# Changing a minibinder against a gammaproteobacterial helicase

The binder covers a largely hydrophobic surface of a helicase from Gammaproteobacteria: the N-terminal helix, a neighbouring strand tryptophan and a charged rim.

Target sequence: MKLIALLWALGWKMSRKSQSNPVVQDHIGDKELIFQLQTYNGVICRQFCVANRRISSRWGKHSAPTLVISFESAALGAEVLTSDSKKLAFMQALQTQKAKIEGDLTLFNWYVELGSLLNN

Starting binder, 91 residues: NDEDKEQEKVIDKMINLKEKVSEKFEELLSKVADVILEYAKTGDKEKAVKKLEELIEEGEELVEEANEEDKEKLYLLKKFIEVVLEFTINN

Predicted structure:
Amino acid sequence: MKLIALLWALGWKMSRKSQSNPVVQDHIGDKELIFQLQTYNGVICRQFCVANRRISSRWGKHSAPTLVISFESAALGAEVLTSDSKKLAFMQALQTQKAKIEGDLTLFNWYVELGSLLNN
Amino acid sequence: NDEDKEQEKVIDKMINLKEKVSEKFEELLSKVADVILEYAKTGDKEKAVKKLEELIEEGEELVEEANEEDKEKLYLLKKFIEVVLEFTINN
Repeated sequence: MKLIALLWALGWKMSRKSQSNPVVQDHIGDKELIFQLQTYNGVICRQFCVANRRISSRWGKHSAPTLVISFESAALGAEVLTSDSKKLAFMQALQTQKAKIEGDLTLFNWYVELGSLLNN
Repeated sequence: NDEDKEQEKVIDKMINLKEKVSEKFEELLSKVADVILEYAKTGDKEKAVKKLEELIEEGEELVEEANEEDKEKLYLLKKFIEVVLEFTINN
């Protein structure tokens, strides 16, 4: 699946779950942050804004993102984000330097946990 | 409501689609991705809606022509384009 379509679909799902799912709403709480998923070259970049107990998303780089998750390629990013074991796939990509995390690293665990809640 | 739940099922199936897909599926999905990014760059909602409607029609033709193995996945992609269209119209 193409990374562009996947990031759009994840944005749609996060937005709807933030409006309708109490577990997701509790996980968001009063947090205000911007996390960004992108390729190393920045050609594909989607920012996710967490504010007012909601999640919204749009294309493009934010000037001051709180957390940036980058993948070496679109194909790798799609593979990691669709893995049955996303956390393991992500850790393997980090260890082999095919992905990187920048910014507030304490939010990485929050992001991973958010991802697991989307399937509820 | 029931429509939101049906759209979520379509989105979930697209996110979790790991099976090999046909060349026609890949080509149609690539066109959808191009429309999504073009709309993001230009803000031209009417052009995006028109292109998405054309891609839904292309998807219907591909479903009709597809073998049994490919029909289900192409139908899923058509339904995904419909979700993208509805969101584009309403936002």

Binder helices 1, 2 and 4 surround target Ile4, Trp8, Ala9, Trp12 and Trp59, while acidic binder residues meet target Lys13, Arg16 and Lys17. Nothing here was made or assayed; all structures and binding effects are computed. Each mutant changes the baseline, the best binder so far.

## p.Asp4Glu/p.Glu8Gln/p.Ile36Arg/p.Leu37Ala

Problem: What follows from altering two helix 1 acids and two helix 2 hydrophobes?

Solution: Predicted affinity is far lower, and no reliable pose emerges. Originally, binder Ile36 lies against target Trp8 and Trp59, and Leu37 against target Ile4. Added charge and lost bulk may spoil that patch, although the changes cannot be separated.

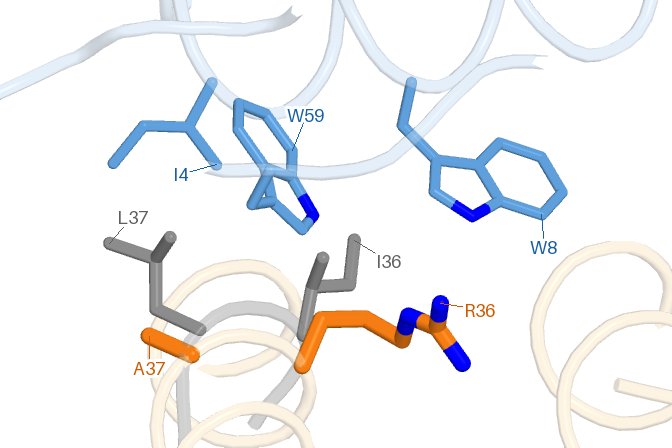
Changes p.Ile36Arg/p.Leu37Ala on the baseline pose, with old side chains gray, new ones orange and target Ile4, Trp8 and Trp59 blue. The close-ups each come from a single predicted structure, whose polar contacts are dashed; a bond that most other predictions lack is treated as absent in the text.

## p.Met14Val/p.Leu29Tyr/p.Ile36Met/p.Phe87Leu

Problem: Are these largely hydrophobic side chains interchangeable?

Solution: This is a much poorer predicted binder. Binder Val14 loses target Met1, Tyr29 trades it for target Ala5, and Met36 keeps target Trp8 but loses Trp59. Binder Leu87 retains both tryptophan partners. Shape probably matters alongside hydrophobicity.

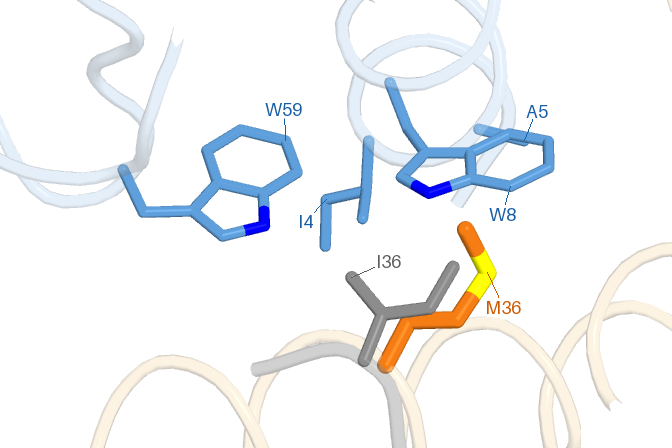
Change p.Ile36Met with target Ile4, Ala5, Trp8 and Trp59.

## p.Gln7Lys/p.Leu29Arg/p.Ile36Asn/p.Ala40Phe

Problem: How do two positive charges, an amide and a ring fare?

Solution: The mutant ranks far lower, its placement uncertain. Binder Leu29 normally touches target Met1 and Lys2, so arginine might be repelled. Binder Asn36 also offers less nonpolar surface to the target's tryptophans.

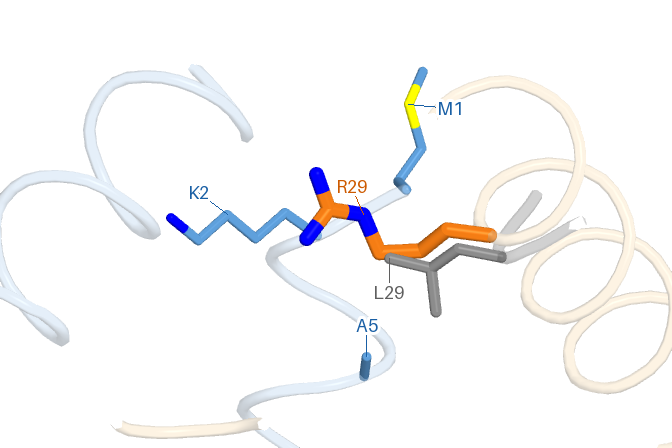
Change p.Leu29Arg with target Met1, Lys2 and Ala5.

## p.Glu26Thr

Problem: What does removing one helix 2 acid do?

Solution: The predicted effect is strongly negative. Binder Glu26 only grazes target Lys2, whereas Thr26 meets target Trp12 in a different pose. So faint an original contact does not explain the loss.

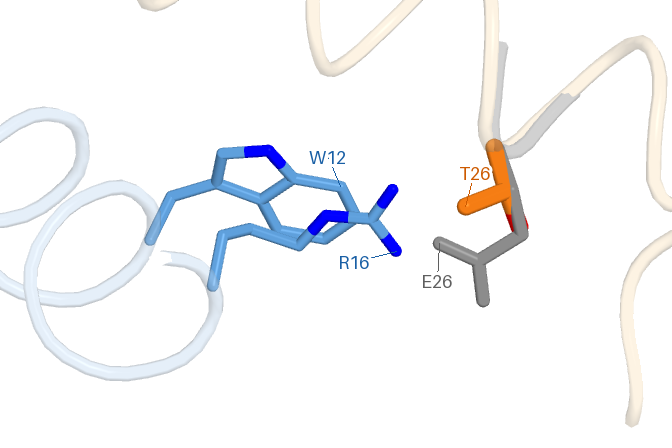
Change p.Glu26Thr with target Trp12 and Arg16, the old binder overlaid on the new pose.

## p.Glu8Gln/p.Ile15Arg/p.Val83Ile/p.Phe87Arg

Problem: What happens when this set brings arginines into helices 1 and 4?

Solution: A much weaker binder is expected, with no dependable pose. Baseline Ile15 contacts target Leu6, Ala9 and Leu10, and baseline Phe87 covers target Trp8 and Trp12. Burying charges there is plausibly costly.

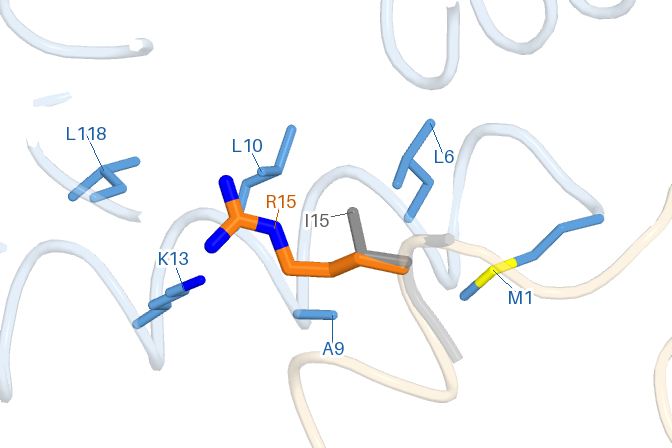
Change p.Ile15Arg on the baseline pose, with target Leu6, Ala9, Leu10 and Lys13.

## p.Glu8Asp/p.Glu26Ile/p.Leu29Phe/p.Ile36Val

Problem: How does shortening two side chains while adding hydrophobicity elsewhere work out?

Solution: Predicted affinity is much lower, and the arrangement is unresolved. Binder Glu8 originally reaches target Trp12 and Lys17, while Ile36 spans target Trp8 and Trp59. Shorter replacements may fall short, but neither change is isolated.

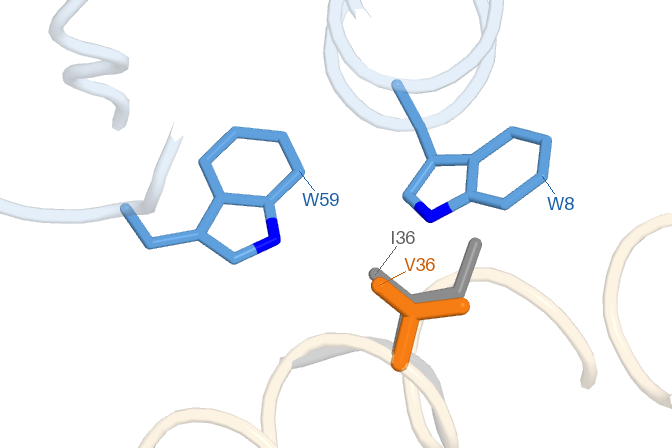
Change p.Ile36Val on the baseline pose, with target Trp8 and Trp59.

## p.Asp4Leu/p.Ile15Arg/p.Ser30Asp/p.Ala40Trp

Problem: What comes of moving charges and enlarging binder position 40?

Solution: The mutant ranks far lower and has no trustworthy pose. Leucine cannot reproduce binder Asp4's salt bridge to target Arg16. Binder Arg15 puts charge at a nonpolar site, and binder Trp40 may crowd target Trp59.

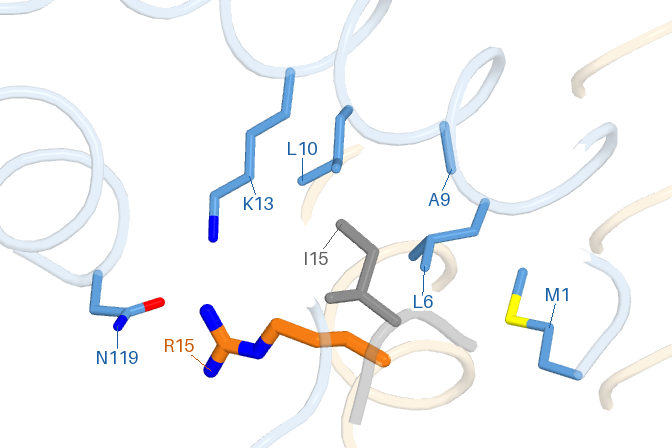
Change p.Ile15Arg on the baseline pose, with target Met1, Leu6, Ala9 and Leu10.

## p.Ala33Asp/p.Ala40Val/p.Phe80Val/p.Val83Ile

Problem: What if helix 2 gains an acid and bulk shifts between helices 2 and 4?

Solution: The predicted effect is sharply negative, leaving the pose in doubt. Aspartate replaces binder Ala33 beside hydrophobic target Ile4, and valine replaces the ring that binder Phe80 sets against target Ala5 and Trp8. Either could contribute.

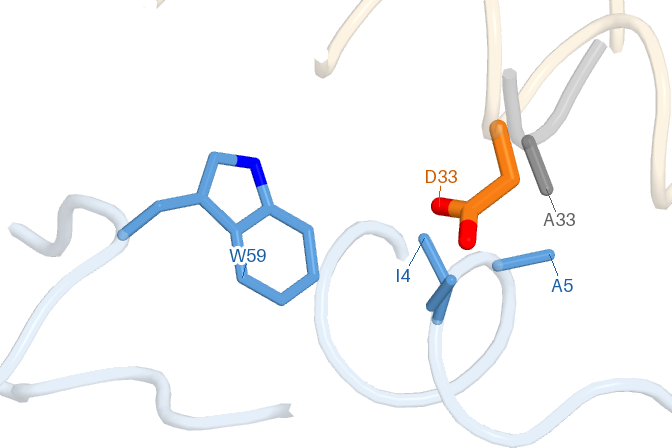
Change p.Ala33Asp on the baseline pose, with target Ile4, Ala5 and Trp59.

## p.Ile11Thr

Problem: Can threonine stand in for isoleucine in helix 1?

Solution: The mutant is a far poorer predicted binder. Binder Thr11 still touches target Ala9 and Trp12, but its hydroxyl probably suits them less. Contacts shift elsewhere too: binder Met14 and Leu29 lose target Met1, while binder Ala33 gains it.

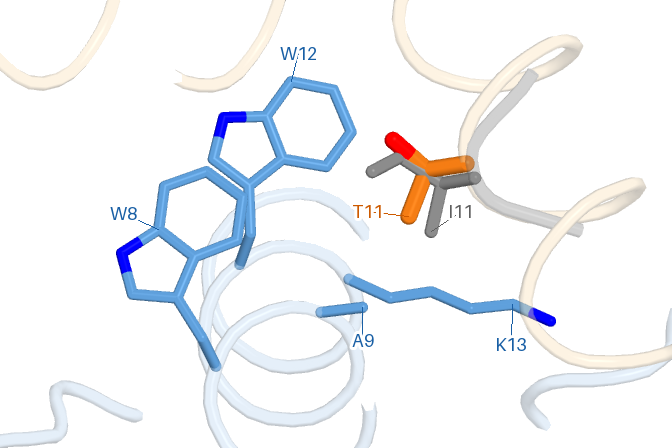
Change p.Ile11Thr with target Trp8, Ala9, Trp12 and Lys13.

## p.Asp4Glu

Problem: What does lengthening an acid near the start of helix 1 do?

Solution: Predicted affinity is higher, and this mutant becomes the baseline. Both acids form a salt bridge with target Arg16, so contacts alone do not explain the gain. Glutamate's greater reach or helix preference may help.

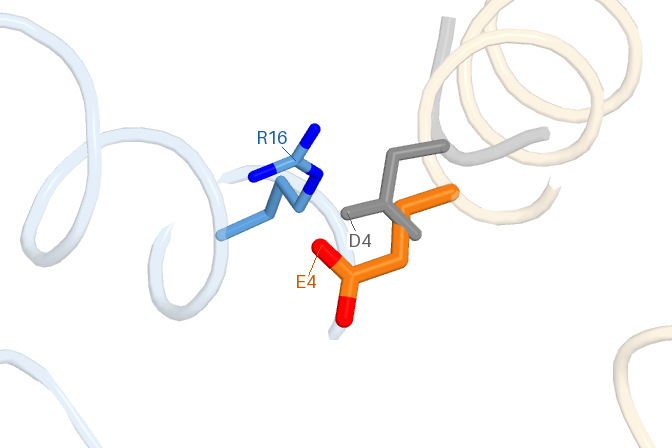
Change p.Asp4Glu with target Arg16.

## p.Glu4Gly/p.Glu8Val/p.Asp12Val/p.Leu37Ala

Problem: What follows from removing three helix 1 acids and trimming a leucine?

Solution: This is expected to be a far weaker binder, without a credible pose. Binder Glu4 and Asp12 supply the baseline's salt bridges to target Arg16 and Lys13, which neutral replacements cannot form. Binder Ala37 also offers target Ile4 less surface.

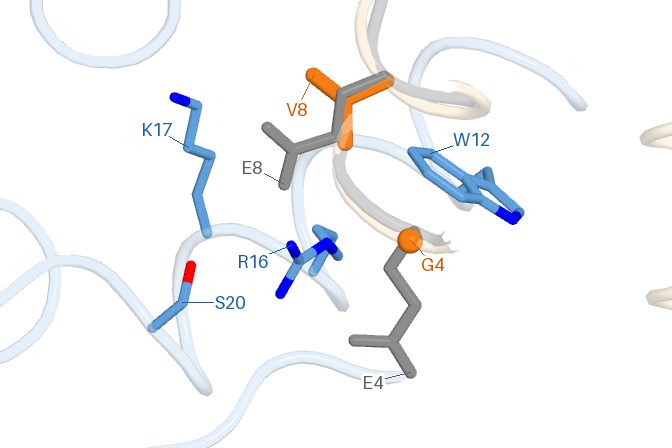
Changes p.Glu8Val/p.Glu4Gly on the baseline pose, with target Trp12, Arg16 and Lys17.

## p.Met14Phe

Problem: How does a ring compare with methionine in helix 1?

Solution: It ranks much lower. Binder Met14 rests against target Met1, but Phe14 meets target Trp8 in a rearranged complex. The rigid ring may not fit where a flexible chain does.

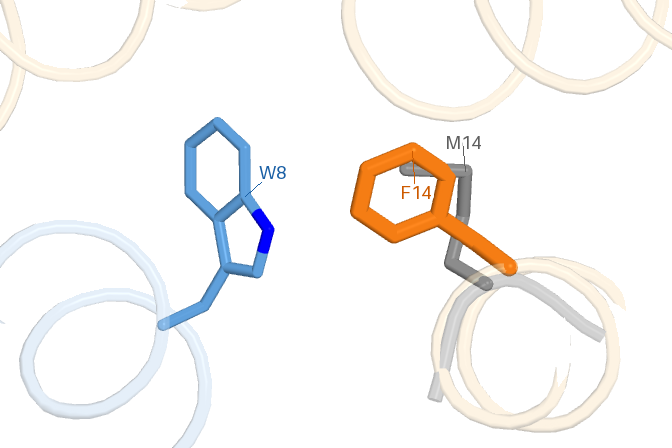
Change p.Met14Phe with target Trp8, the old binder overlaid on the new pose.

## p.Glu8Gln/p.Met14Leu/p.Val83Ile/p.Phe87Val

Problem: What is the combined effect of these changes in helices 1 and 4?

Solution: Predicted affinity is far lower. In a new pose, binder Gln8 moves from target Trp12 to Trp59, and binder Leu14 has no lasting contact. Binder positions 83 and 87 leave target Trp8 and Trp12 for Met1, suggesting that the original fit depends on side-chain shape.

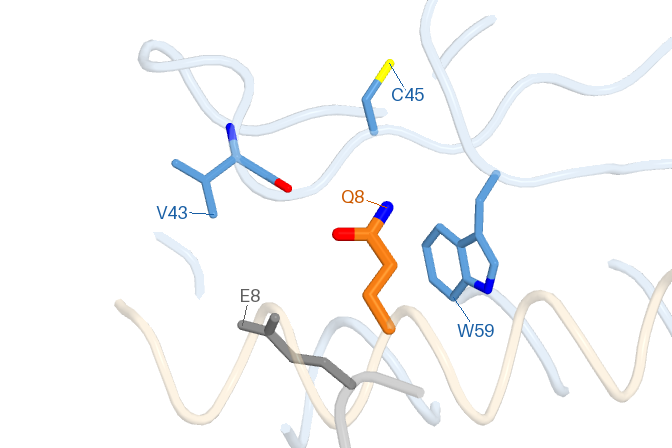
Change p.Glu8Gln with target Val43, Cys45 and Trp59, the old binder overlaid on the new pose.

## p.Glu3Lys/p.Ser30Gly/p.Ala48Ser/p.Asp70Glu

Problem: What do changes spread over all four helices do?

Solution: The predicted effect is negative. The pose changes, with binder position 30 brushing target Trp12 instead of Lys2. The other three positions make no stable contact before or after, leaving the cause unclear.

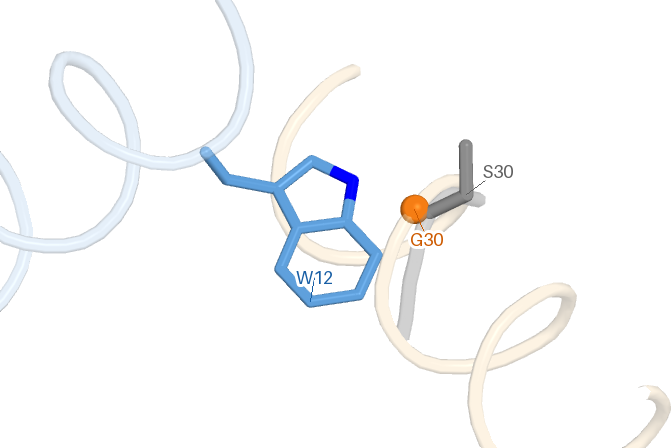
Change p.Ser30Gly with target Trp12, the old binder overlaid on the new pose.

## p.Glu8Asp

Problem: What does shortening this helix 1 acid do on its own?

Solution: The mutant is a poorer predicted binder. Binder Glu8 lies against target Trp12, whereas Asp8 hydrogen-bonds to it and forms a salt bridge with target Arg16. However, binder Ile36 loses target Trp8. That loss, or aspartate's weaker helix preference, may outweigh the new bonds.

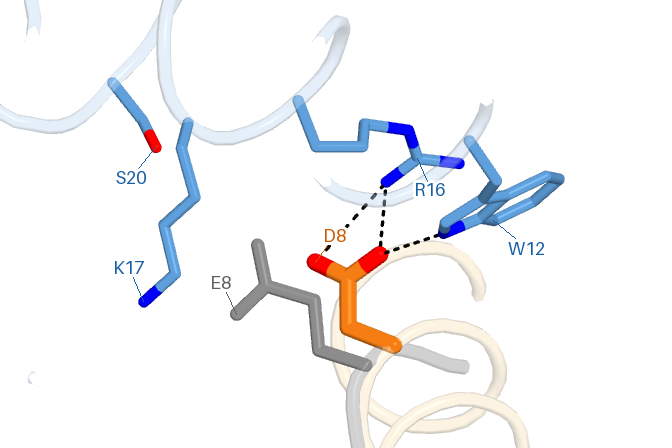
Change p.Glu8Asp with target Trp12, Arg16, Lys17 and Ser20.

## p.Ser30Gly/p.Ala40Gly/p.Ala48Ser/p.Thr88Val

Problem: How do two helix 2 glycines fare alongside changes in helices 3 and 4?

Solution: A much stronger binder is expected, and all four changes enter the baseline. Binder Gly40 only skims target Trp59, which binder Leu37 now contacts, perhaps because space has opened. Binder Gly30 still grazes target Lys2, Ser48 and Val88 make no stable contact, and a few hydrophobic contacts disappear elsewhere. No single change can take credit, and two also appear in an earlier, lower-ranking mutant.

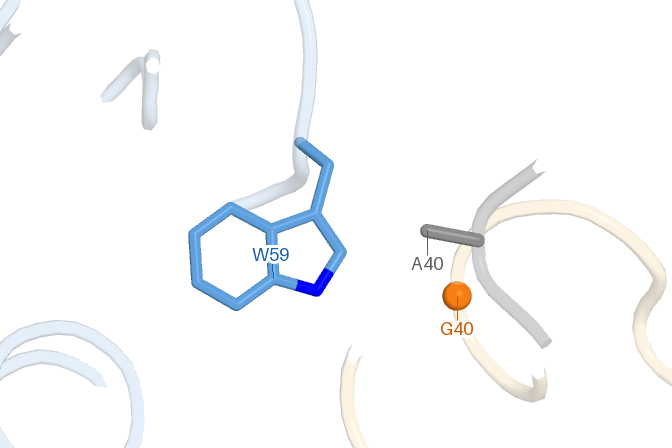
Change p.Ala40Gly with target Trp59.

## p.Glu4Val/p.Glu26Leu/p.Ala33Arg/p.Val84Asn

Problem: What happens when two acids become hydrophobic and two hydrophobes become polar?

Solution: The mutant ranks far lower, with no convincing pose. Baseline Ala33 and Val84 touch target Ile4 and Trp8 respectively, where arginine and asparagine probably fit poorly. The two lost acids had only marginal contact with the target.

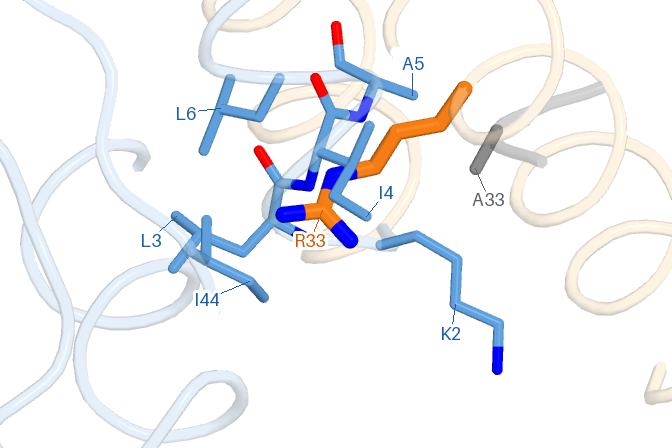
Change p.Ala33Arg on the baseline pose, with target Lys2, Ile4, Ala5 and Leu6.

## What the target wants

The best design carries p.Asp4Glu/p.Ser30Gly/p.Ala40Gly/p.Ala48Ser/p.Thr88Val. Its predicted affinity is far higher than the starting binder's, and its interface is confidently modelled.

Final sequence: NDEEKEQEKVIDKMINLKEKVSEKFEELLGKVADVILEYGKTGDKEKSVKKLEELIEEGEELVEEANEEDKEKLYLLKKFIEVVLEFVINN

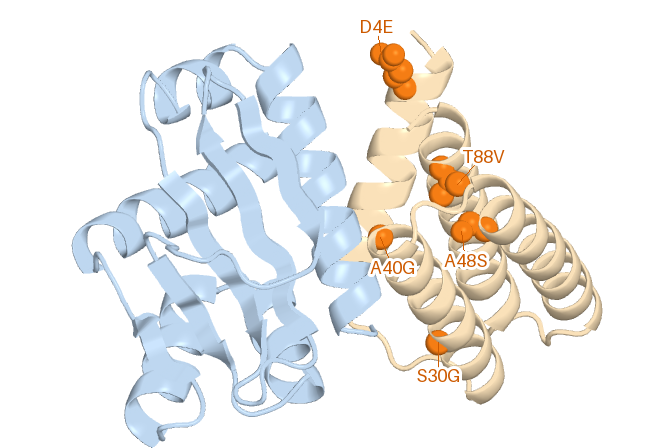
The final complex, with the target pale blue, the binder pale orange and side chains that differ from the start as orange spheres.

The predictions favor hydrophobic cover for the target's N-terminal helix. Binder Ile11 and Ile15 cover target Ala9, binder Met14 and Leu29 meet target Met1, and binder Ala33 and Leu37 meet target Ile4. Binder Ile36, Phe80, Val84 and Phe87 surround target Trp8, while binder Gln7, Ile11 and Val83 contact target Trp12. Beside target Trp59, a small residue at binder position 40 appears preferable.

At the rim, they favor complementary charges: binder Glu8 with target Lys17, binder Asp12 with target Lys13, and binder Lys18 with target Asp84. Glutamate is preferred to aspartate at binder positions 4 and 8, although Glu4 ends up only close to target Arg16.

Single changes argue against threonine at binder positions 11 and 26 and phenylalanine at 14. Combined changes suggest, less firmly, avoiding charges in the hydrophobic patch and wholesale removal of the rim's acids.